Student: What stands out at this site is a target histidine ringed by side chains from both helices of a 65-residue minibinder. The target is GemA protein, from Pseudomonadota.

Target sequence: MPSKSSDQRARLIQLIHIAANELGMDDDSYRQMLANIPQLEGARSVAKLPIPKLKLVLETLKAKGFKVVPKTAKPQRKLADDPQSKLIRHLWLSLHTADKVRDPSEQALAKYVARLTKVDQLQWLNGKQAATVIESLKDWLER

Starting binder: GEELEEEAEKIMKKLYEYYTKKYLKRLEKKEEGEDEDGLPFTQSELAFFSYMYENYPDFFEELNQ

The two are predicted to dock like this:
Amino acid sequence: MPSKSSDQRARLIQLIHIAANELGMDDDSYRQMLANIPQLEGARSVAKLPIPKLKLVLETLKAKGFKVVPKTAKPQRKLADDPQSKLIRHLWLSLHTADKVRDPSEQALAKYVARLTKVDQLQWLNGKQAATVIESLKDWLER
Amino acid sequence: GEELEEEAEKIMKKLYEYYTKKYLKRLEKKEEGEDEDGLPFTQSELAFFSYMYENYPDFFEELNQ
């Protein structure tokens, strides 16, 4: 993982936008929330806010019900945590950054995997099937 | 062995640098009046940063404090 200390401002902005998305806020609700925070002095975007004001926006989103995920509390992430599934997902995203995959979604990845292995869920791949998918994705990335 | 894990983490670092650089550059353009409709994330950004939030929560945890 990249260094946390070198990019605190970017991480705050990213988390603010994740939180707004998790709360289901449309753009108007998001902008109205920002307008209702007096310390932002009428700002309609967080992009240029200093870190203290970014933290205030995040606290506002937490007050609306956003919860930052504890580092050890999410059992559903067990499906993404195994090394083979992580590598498969990261290779899929790398193909997307290289413009070889148009749709980076988990659904699109699952369709590709099913086509190769006839297994519908990444977490159901055995080790041999996962190795086949990894090899296929690496070969694709190198073309 | 943790070879697969190390490989996945190396790729993750590159993905984060790519998406973060592109994301911040797009936000900078939006502030200069090249505005785009909708929420701050593109579909690609949402896919990546949502994955990261779900699977690397420690990266974001200290921002609460």
């Amino acid at each position: 993982m990249p260094s946390k200390s070198s990019d605190q401002r970017a991480r705050l902005i990213q988390l603010i936008h994740i939180a707004a998305n998790e709360l289901g806020m449309d753009d108007d609700s998001y902008r109205q929330m920002l307008a209702n925070i007096p310390q932002l002095e009428g700002a309609r975007s967080v992009a240029k806010l200093p870190i203290p004001k970014l933290k205030l926006v995040l606290e506002t989103l937490k007050a609306k019900g956003f919860k930052v995920v504890p580092k050890t509390a999410k059992p559903q992430r067990k499906l993404a945590d195994d090394p083979q599934s992580k590598l498969i997902r990261h290779l899929w995203l790398s193909l997307h950054t290289a413009d070889k995959v148009r749709d980076p979604s988990e659904q699109a990845l699952a369709k590709y995997v099913a086509r190769l292995t006839k297994v519908d869920q990444l977490q159901w791949l055995n080790g041999k099937q996962a190795a086949t998918v990894i090899e296929s994705l690496k070969d694709w990335l190198e073309r | 062995g943790e070879e697969l894990e190390e490989e996945a983490e190396k790729i993750m670092k590159k993905l984060y640098e790519y998406y973060t650089k592109k994301y911040l550059k797009r936000l900078e353009k939006k502030e200069e009046g090249e505005d785009e409709d909708g929420l701050p994330f593109t579909q690609s950004e949402l896919a990546f940063f949502s994955y990261m939030y779900e699977n690397y929560p420690d990266f974001f945890e200290e921002l609460n404090q």

Tutor: That is the target's H90. The binder's first helix runs past it toward T97, a loop passes H17, and the second helix reaches R11 and V69. All structures and outcomes here are computed, not measured, so real binding may differ.

Student: How does a trial with M to Y at position 12 and Y to S at position 19 rank?

Tutor: Far below the start in predicted binding. In the first helix, M12 rests against target H90, while Y19 hydrogen-bonds to H96 and touches T97. Serine probably cannot reach that far, but the variant has no reliable placement to confirm it.

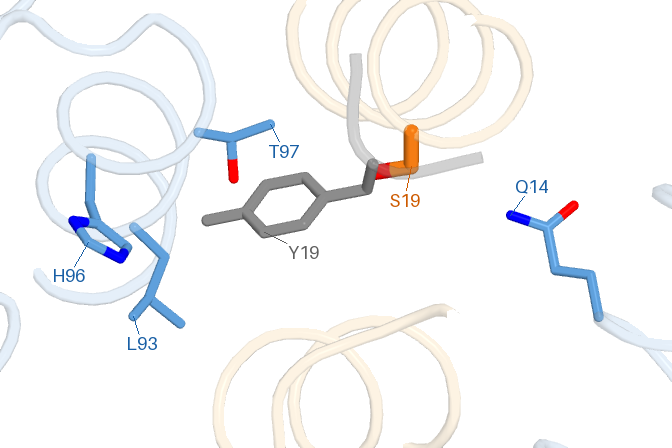
Y to S at position 19 near target H96 and T97, with the old side chain gray, the new orange and target residues blue. Only one of the repeated predictions is pictured each time, with dashes for its possible hydrogen bonds; a bond that most other predictions lack is treated as absent in the text.

Student: How does binding shift with T to L at position 20 and D to Q at position 58?

Tutor: Sharply downward, the model predicts. Leucine cannot make the hydrogen bond from first-helix T20 to target Q14, while second-helix D58 only grazes K4. The variant's position is uncertain, so the cause is too.

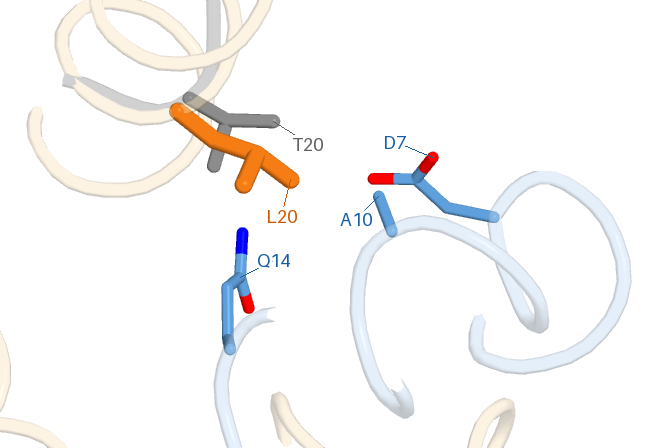
T to L at position 20, overlaid on the earlier pose near target A10 and Q14.

Student: Are L to N at position 15 and L to F at position 39 bad news?

Tutor: No, predicted binding rises, and both are carried forward. N15 keeps leucine's contact with target L93 and forms hydrogen bonds to S94 and the H90 backbone. In the loop, L39 only brushes D26 and D27, whereas the broad F39 ring meets H17, A20, D27 and Y30, with a backbone hydrogen bond to R31. Either substitution could be responsible.

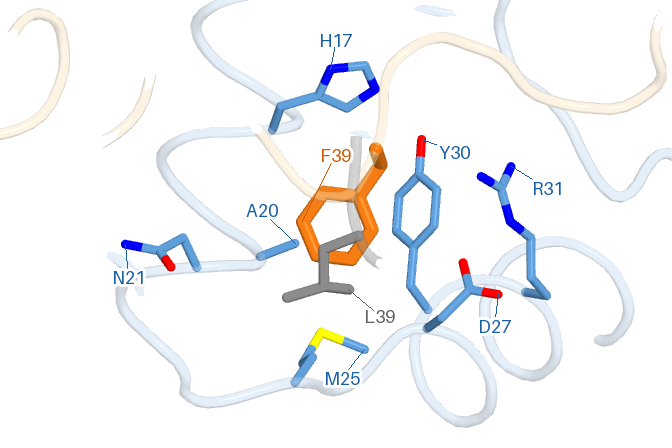
L to F at position 39 among target H17, A20, Y30 and R31.

Student: Consider Y to D at position 53 and F to K at position 59. Do they raise, lower or preserve binding?

Tutor: They are expected to lower it greatly against the best design so far. In the second helix, Y53 lies against target I18, F66 and V68, and F59 against R11. The replacements lose that packing and probably meet repulsion, D53 from target E22 and K59 from R11.

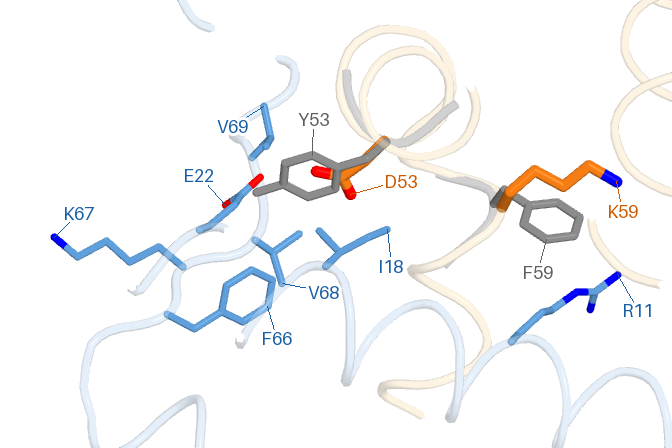
Y to D at position 53 and F to K at position 59, near target R11, I18 and E22.

Student: Where do P to W at position 57 and E to L at position 61 rank?

Tutor: Above the best design so far in predicted binding, so both stay. Like proline, W57 contacts target V69 and P70, but it offers more nonpolar surface and may suit the second helix better. L61 only skims V68 and V69, where glutamate leaned on V69. The credit cannot be divided.

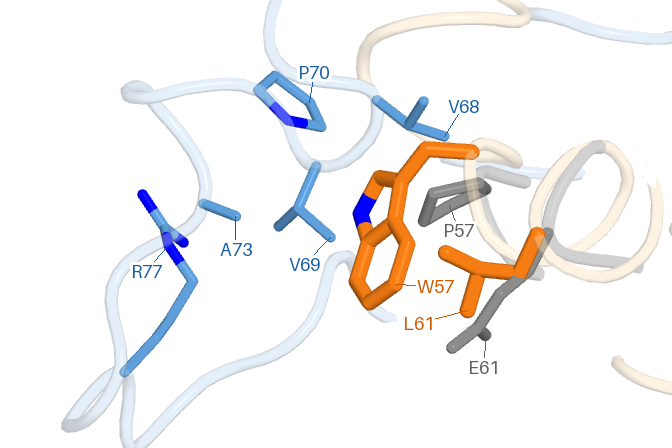
P to W at position 57 and E to L at position 61, beside target V68, V69 and P70.

Student: Does binding shift with E to R at position 5?

Tutor: It shifts upward in the prediction, and R5 is kept. This first-helix position gives up a salt bridge to target K86 and merely brushes P83. Binder E9 also loses its K86 bridge, while F59 gains contact with K4. These contacts do not explain the gain.

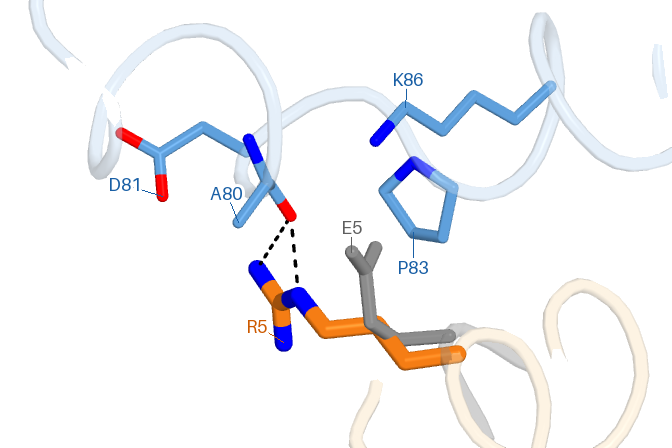
E to R at position 5 near target P83 and K86.

Student: Do R to E at position 5 and F to A at position 39 hurt?

Tutor: Yes, predicted binding suffers. E5 grazes target P83 without recovering its salt bridge, and alanine loses the ring's hold on H17, A20, N21 and Y30. Both may contribute.

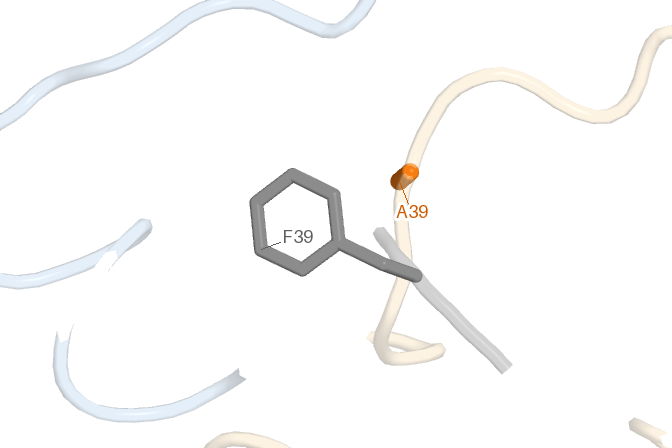
F to A at position 39, with the old binder overlaid on the new pose and no target residue close enough to draw.

Student: Consider K to A at position 30. What happens?

Tutor: It lowers expected binding. Loop residue K30 lies against target K48, presumably through its long carbon chain, and alanine makes no lasting contact.

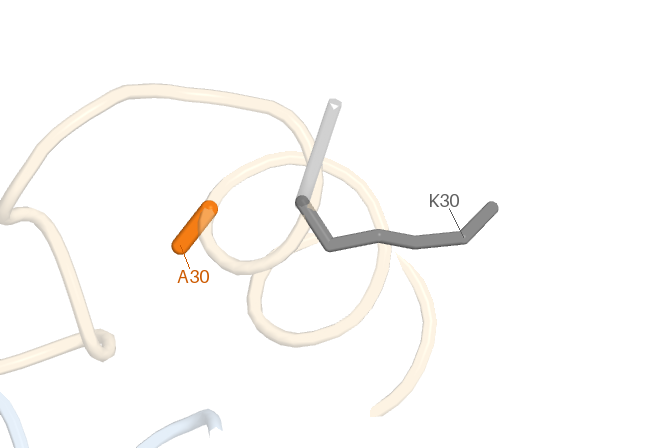
K to A at position 30, with the old binder overlaid on the new pose and no target residue close enough to draw.

Student: How do D to E at position 35 and L to N at position 46 rank?

Tutor: Far below the best design so far, by prediction. Loop residue 35 goes from no stable contact to skimming target S45 and K48. Second-helix N46 hydrogen-bonds to N21, which leucine hardly reaches. These gains cannot explain the drop, though binder Y19 does lose packing against H96.

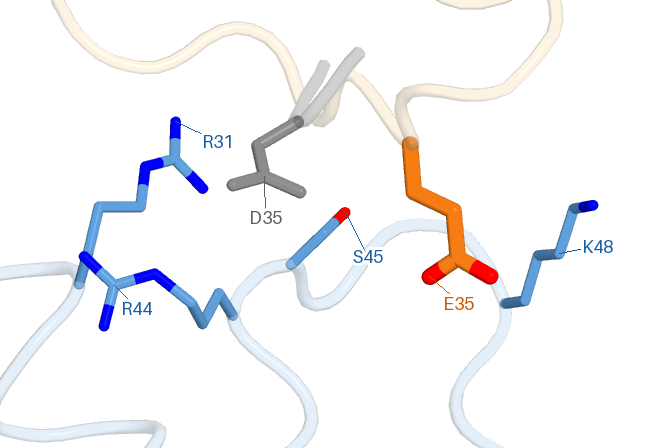
D to E at position 35 near target S45 and K48.

Student: Which way does binding move with Y to F at position 19 and F to R at position 49?

Tutor: Steeply downward in the model, with no dependable pose. F19 lacks the hydroxyl for bonding to target H96, and R49 puts a charge where a second-helix ring covers Q14 and I18. Either could be costly.

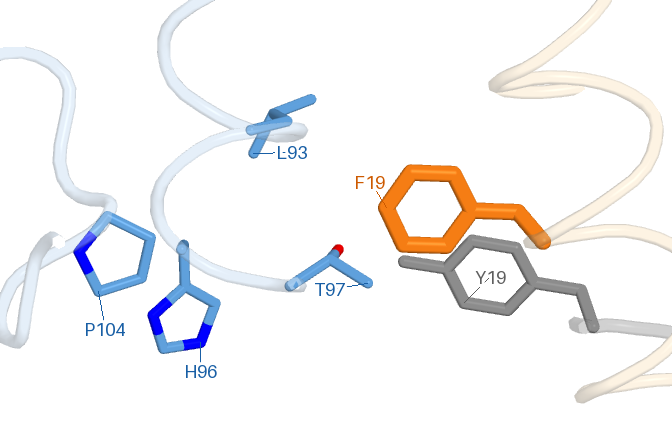
Y to F at position 19 beside target L93, H96 and T97.

Student: Are F to H at position 39 and F to Y at position 48 bad news?

Tutor: Yes, predicted binding suffers badly, and the variant cannot be placed with confidence. Both rings become more polar, which may suit neither the patch around target A20 and Y30 nor second-helix F48's contact with L93.

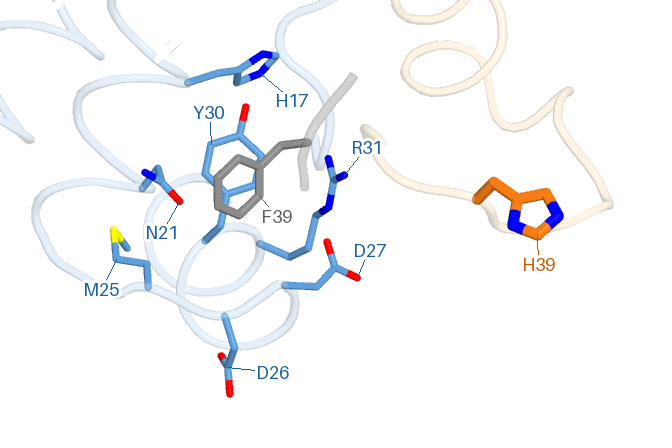
F to H at position 39, overlaid on the earlier pose near target H17, Y30 and R31.

Student: Consider F to K at position 39 and A to L at position 47. Higher, lower or unchanged?

Tutor: Much lower, as modelled. K39 holds none of the ring's contacts, perhaps because target R31 repels it. Second-helix L47 touches P104 just as alanine does, though its bulk could also matter.

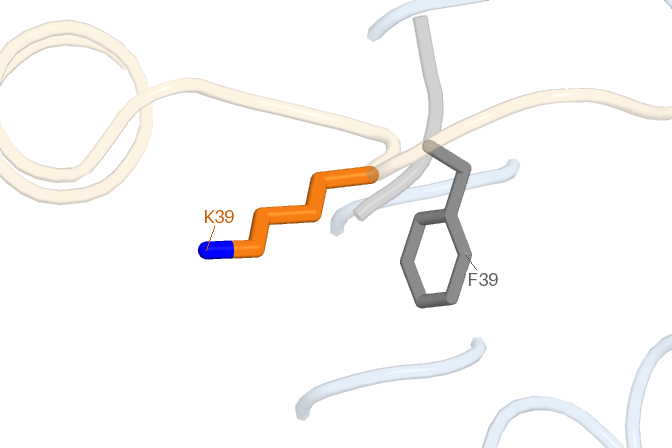
F to K at position 39, with the old binder overlaid on the new pose and no target residue close enough to draw.

Student: How does Y to I at position 16 rank?

Tutor: Far below the best design so far in predicted binding. First-helix Y16 touches target P2 and hydrogen-bonds to Q14; isoleucine, shorter and without a hydroxyl, does neither. Binder F49 also loses Q14, suggesting that the tyrosine supports a wider patch.

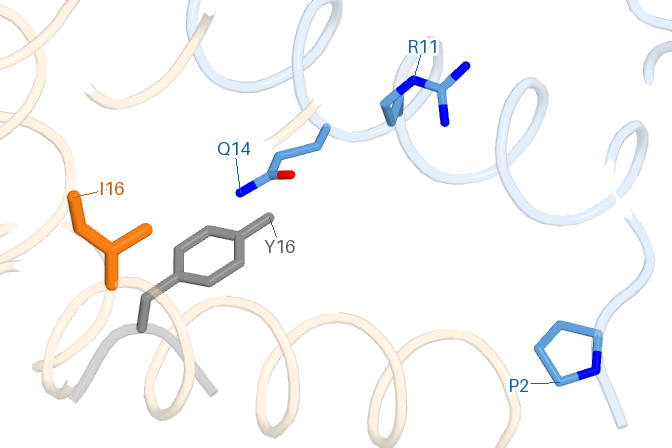
Y to I at position 16 near target P2, R11 and Q14.

Student: How does binding shift with Y to K at position 19 and Q to W at position 43?

Tutor: Strongly downward, by prediction. K19 keeps target T97 but loses L93 and H96. Second-helix W43 settles against P104, where glutamine only grazes D103, and apparently that cannot compensate.

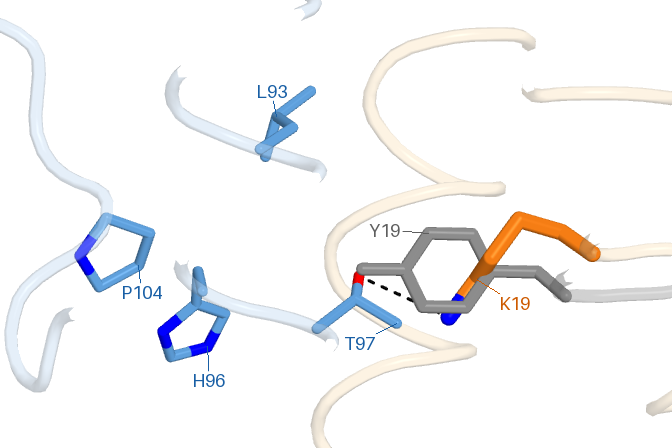
Y to K at position 19 beside target L93, H96 and T97.

Student: Do Y to K at position 18 and W to P at position 57 do harm?

Tutor: Yes, expected binding falls a long way. First-helix K18 scarcely reaches target T97, which tyrosine rests on, and P57 loses tryptophan's contacts with V69, P70 and A73. Losing either ring may matter.

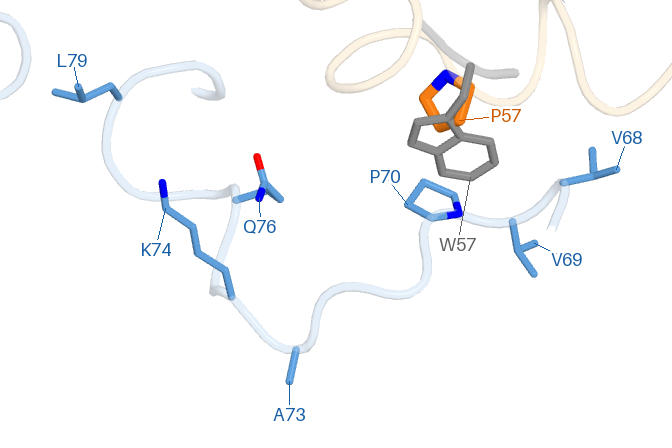
W to P at position 57 near target V69, P70 and A73.

Student: Consider G to A at position 1. What does it do?

Tutor: It greatly lowers predicted binding. Both residues only brush target P83 from the binder's tip. Contacts with target M1, P2 and K4 disappear elsewhere, but nothing local explains so large a drop.

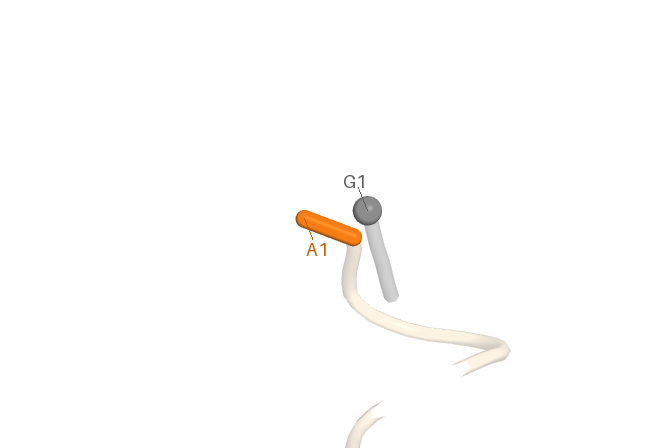
G to A at position 1, with no target residue close enough to draw.

Student: Where do E to I at position 36 and F to L at position 59 rank?

Tutor: Far below the best design so far in the prediction, with no trustworthy placement. Loop residue E36 bonds to target S45 through the backbone, which branched isoleucine might distort. Leucine may be too small to replace F59 across M1, P2, K4 and R11.

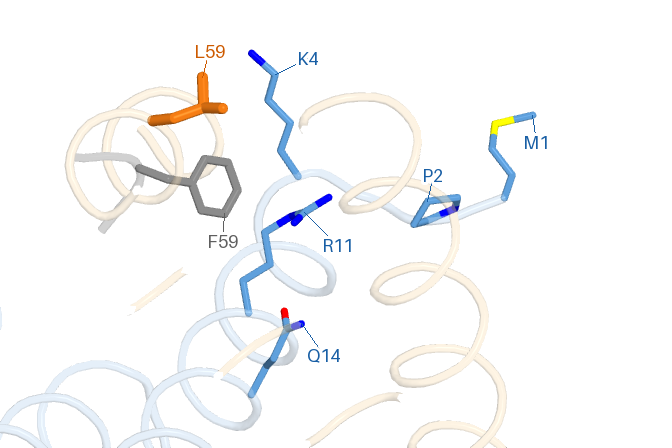
F to L at position 59 near target M1, P2, K4 and R11.

Student: Does binding shift with Y to I at position 51 and L to Y at position 63?

Tutor: It shifts downward in the model. In the second helix, I51 keeps target R89 and adds E106 but loses tyrosine's packing and hydrogen bond with H90. Y63 keeps R11 and trades L12 and L15 for Q8, possibly fitting that nonpolar spot less well.

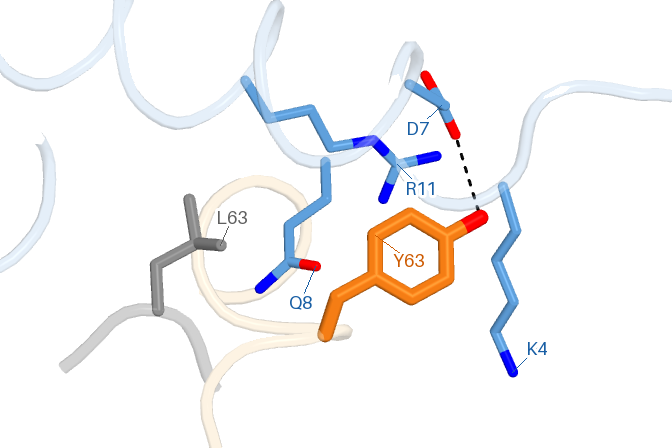
L to Y at position 63, with the old binder overlaid on the new pose near target Q8 and R11.

Student: Which design is best overall?

Tutor: The one carrying R5, N15, F39, W57 and L61. It is predicted to bind far better than the start, with a confidently modelled interface.

Final binder: GEELREEAEKIMKKNYEYYTKKYLKRLEKKEEGEDEDGFPFTQSELAFFSYMYENYWDFFLELNQ

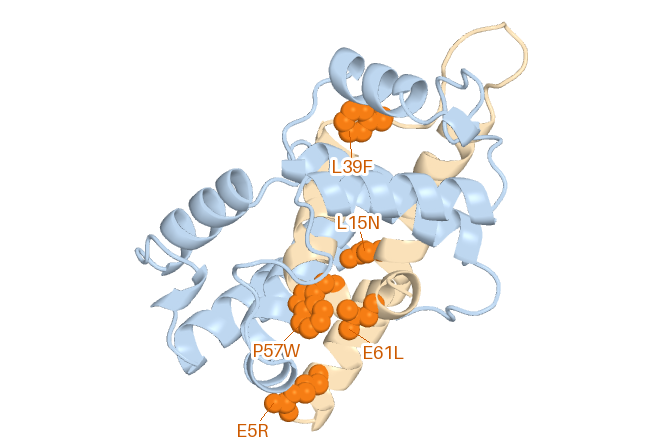
The final complex, with the target pale blue, the binder pale orange and side chains that differ from the start as orange spheres.

Student: So what does this target want?

Tutor: The predictions favor aromatic rings across the interface, several also making hydrogen bonds: binder Y16 at target Q14, Y19 at H96, Y51 at H90 and Y53 beside I18 and V68. They favor nonpolar bulk too, with F39 by H17 and Y30, F49 on I18, W57 on V69 and P70, F59 along R11, and L63 by L12 and L15. Small, polar N15 suits target S94.

Single substitutions support only Y16, long-chained K30, R5 and G1, the latter two without a clear structural reason; the other preferences are inferred from pairs. The predictions argue against shrinking the contacting rings, making them more polar, or placing like charges beside target R11 and E22.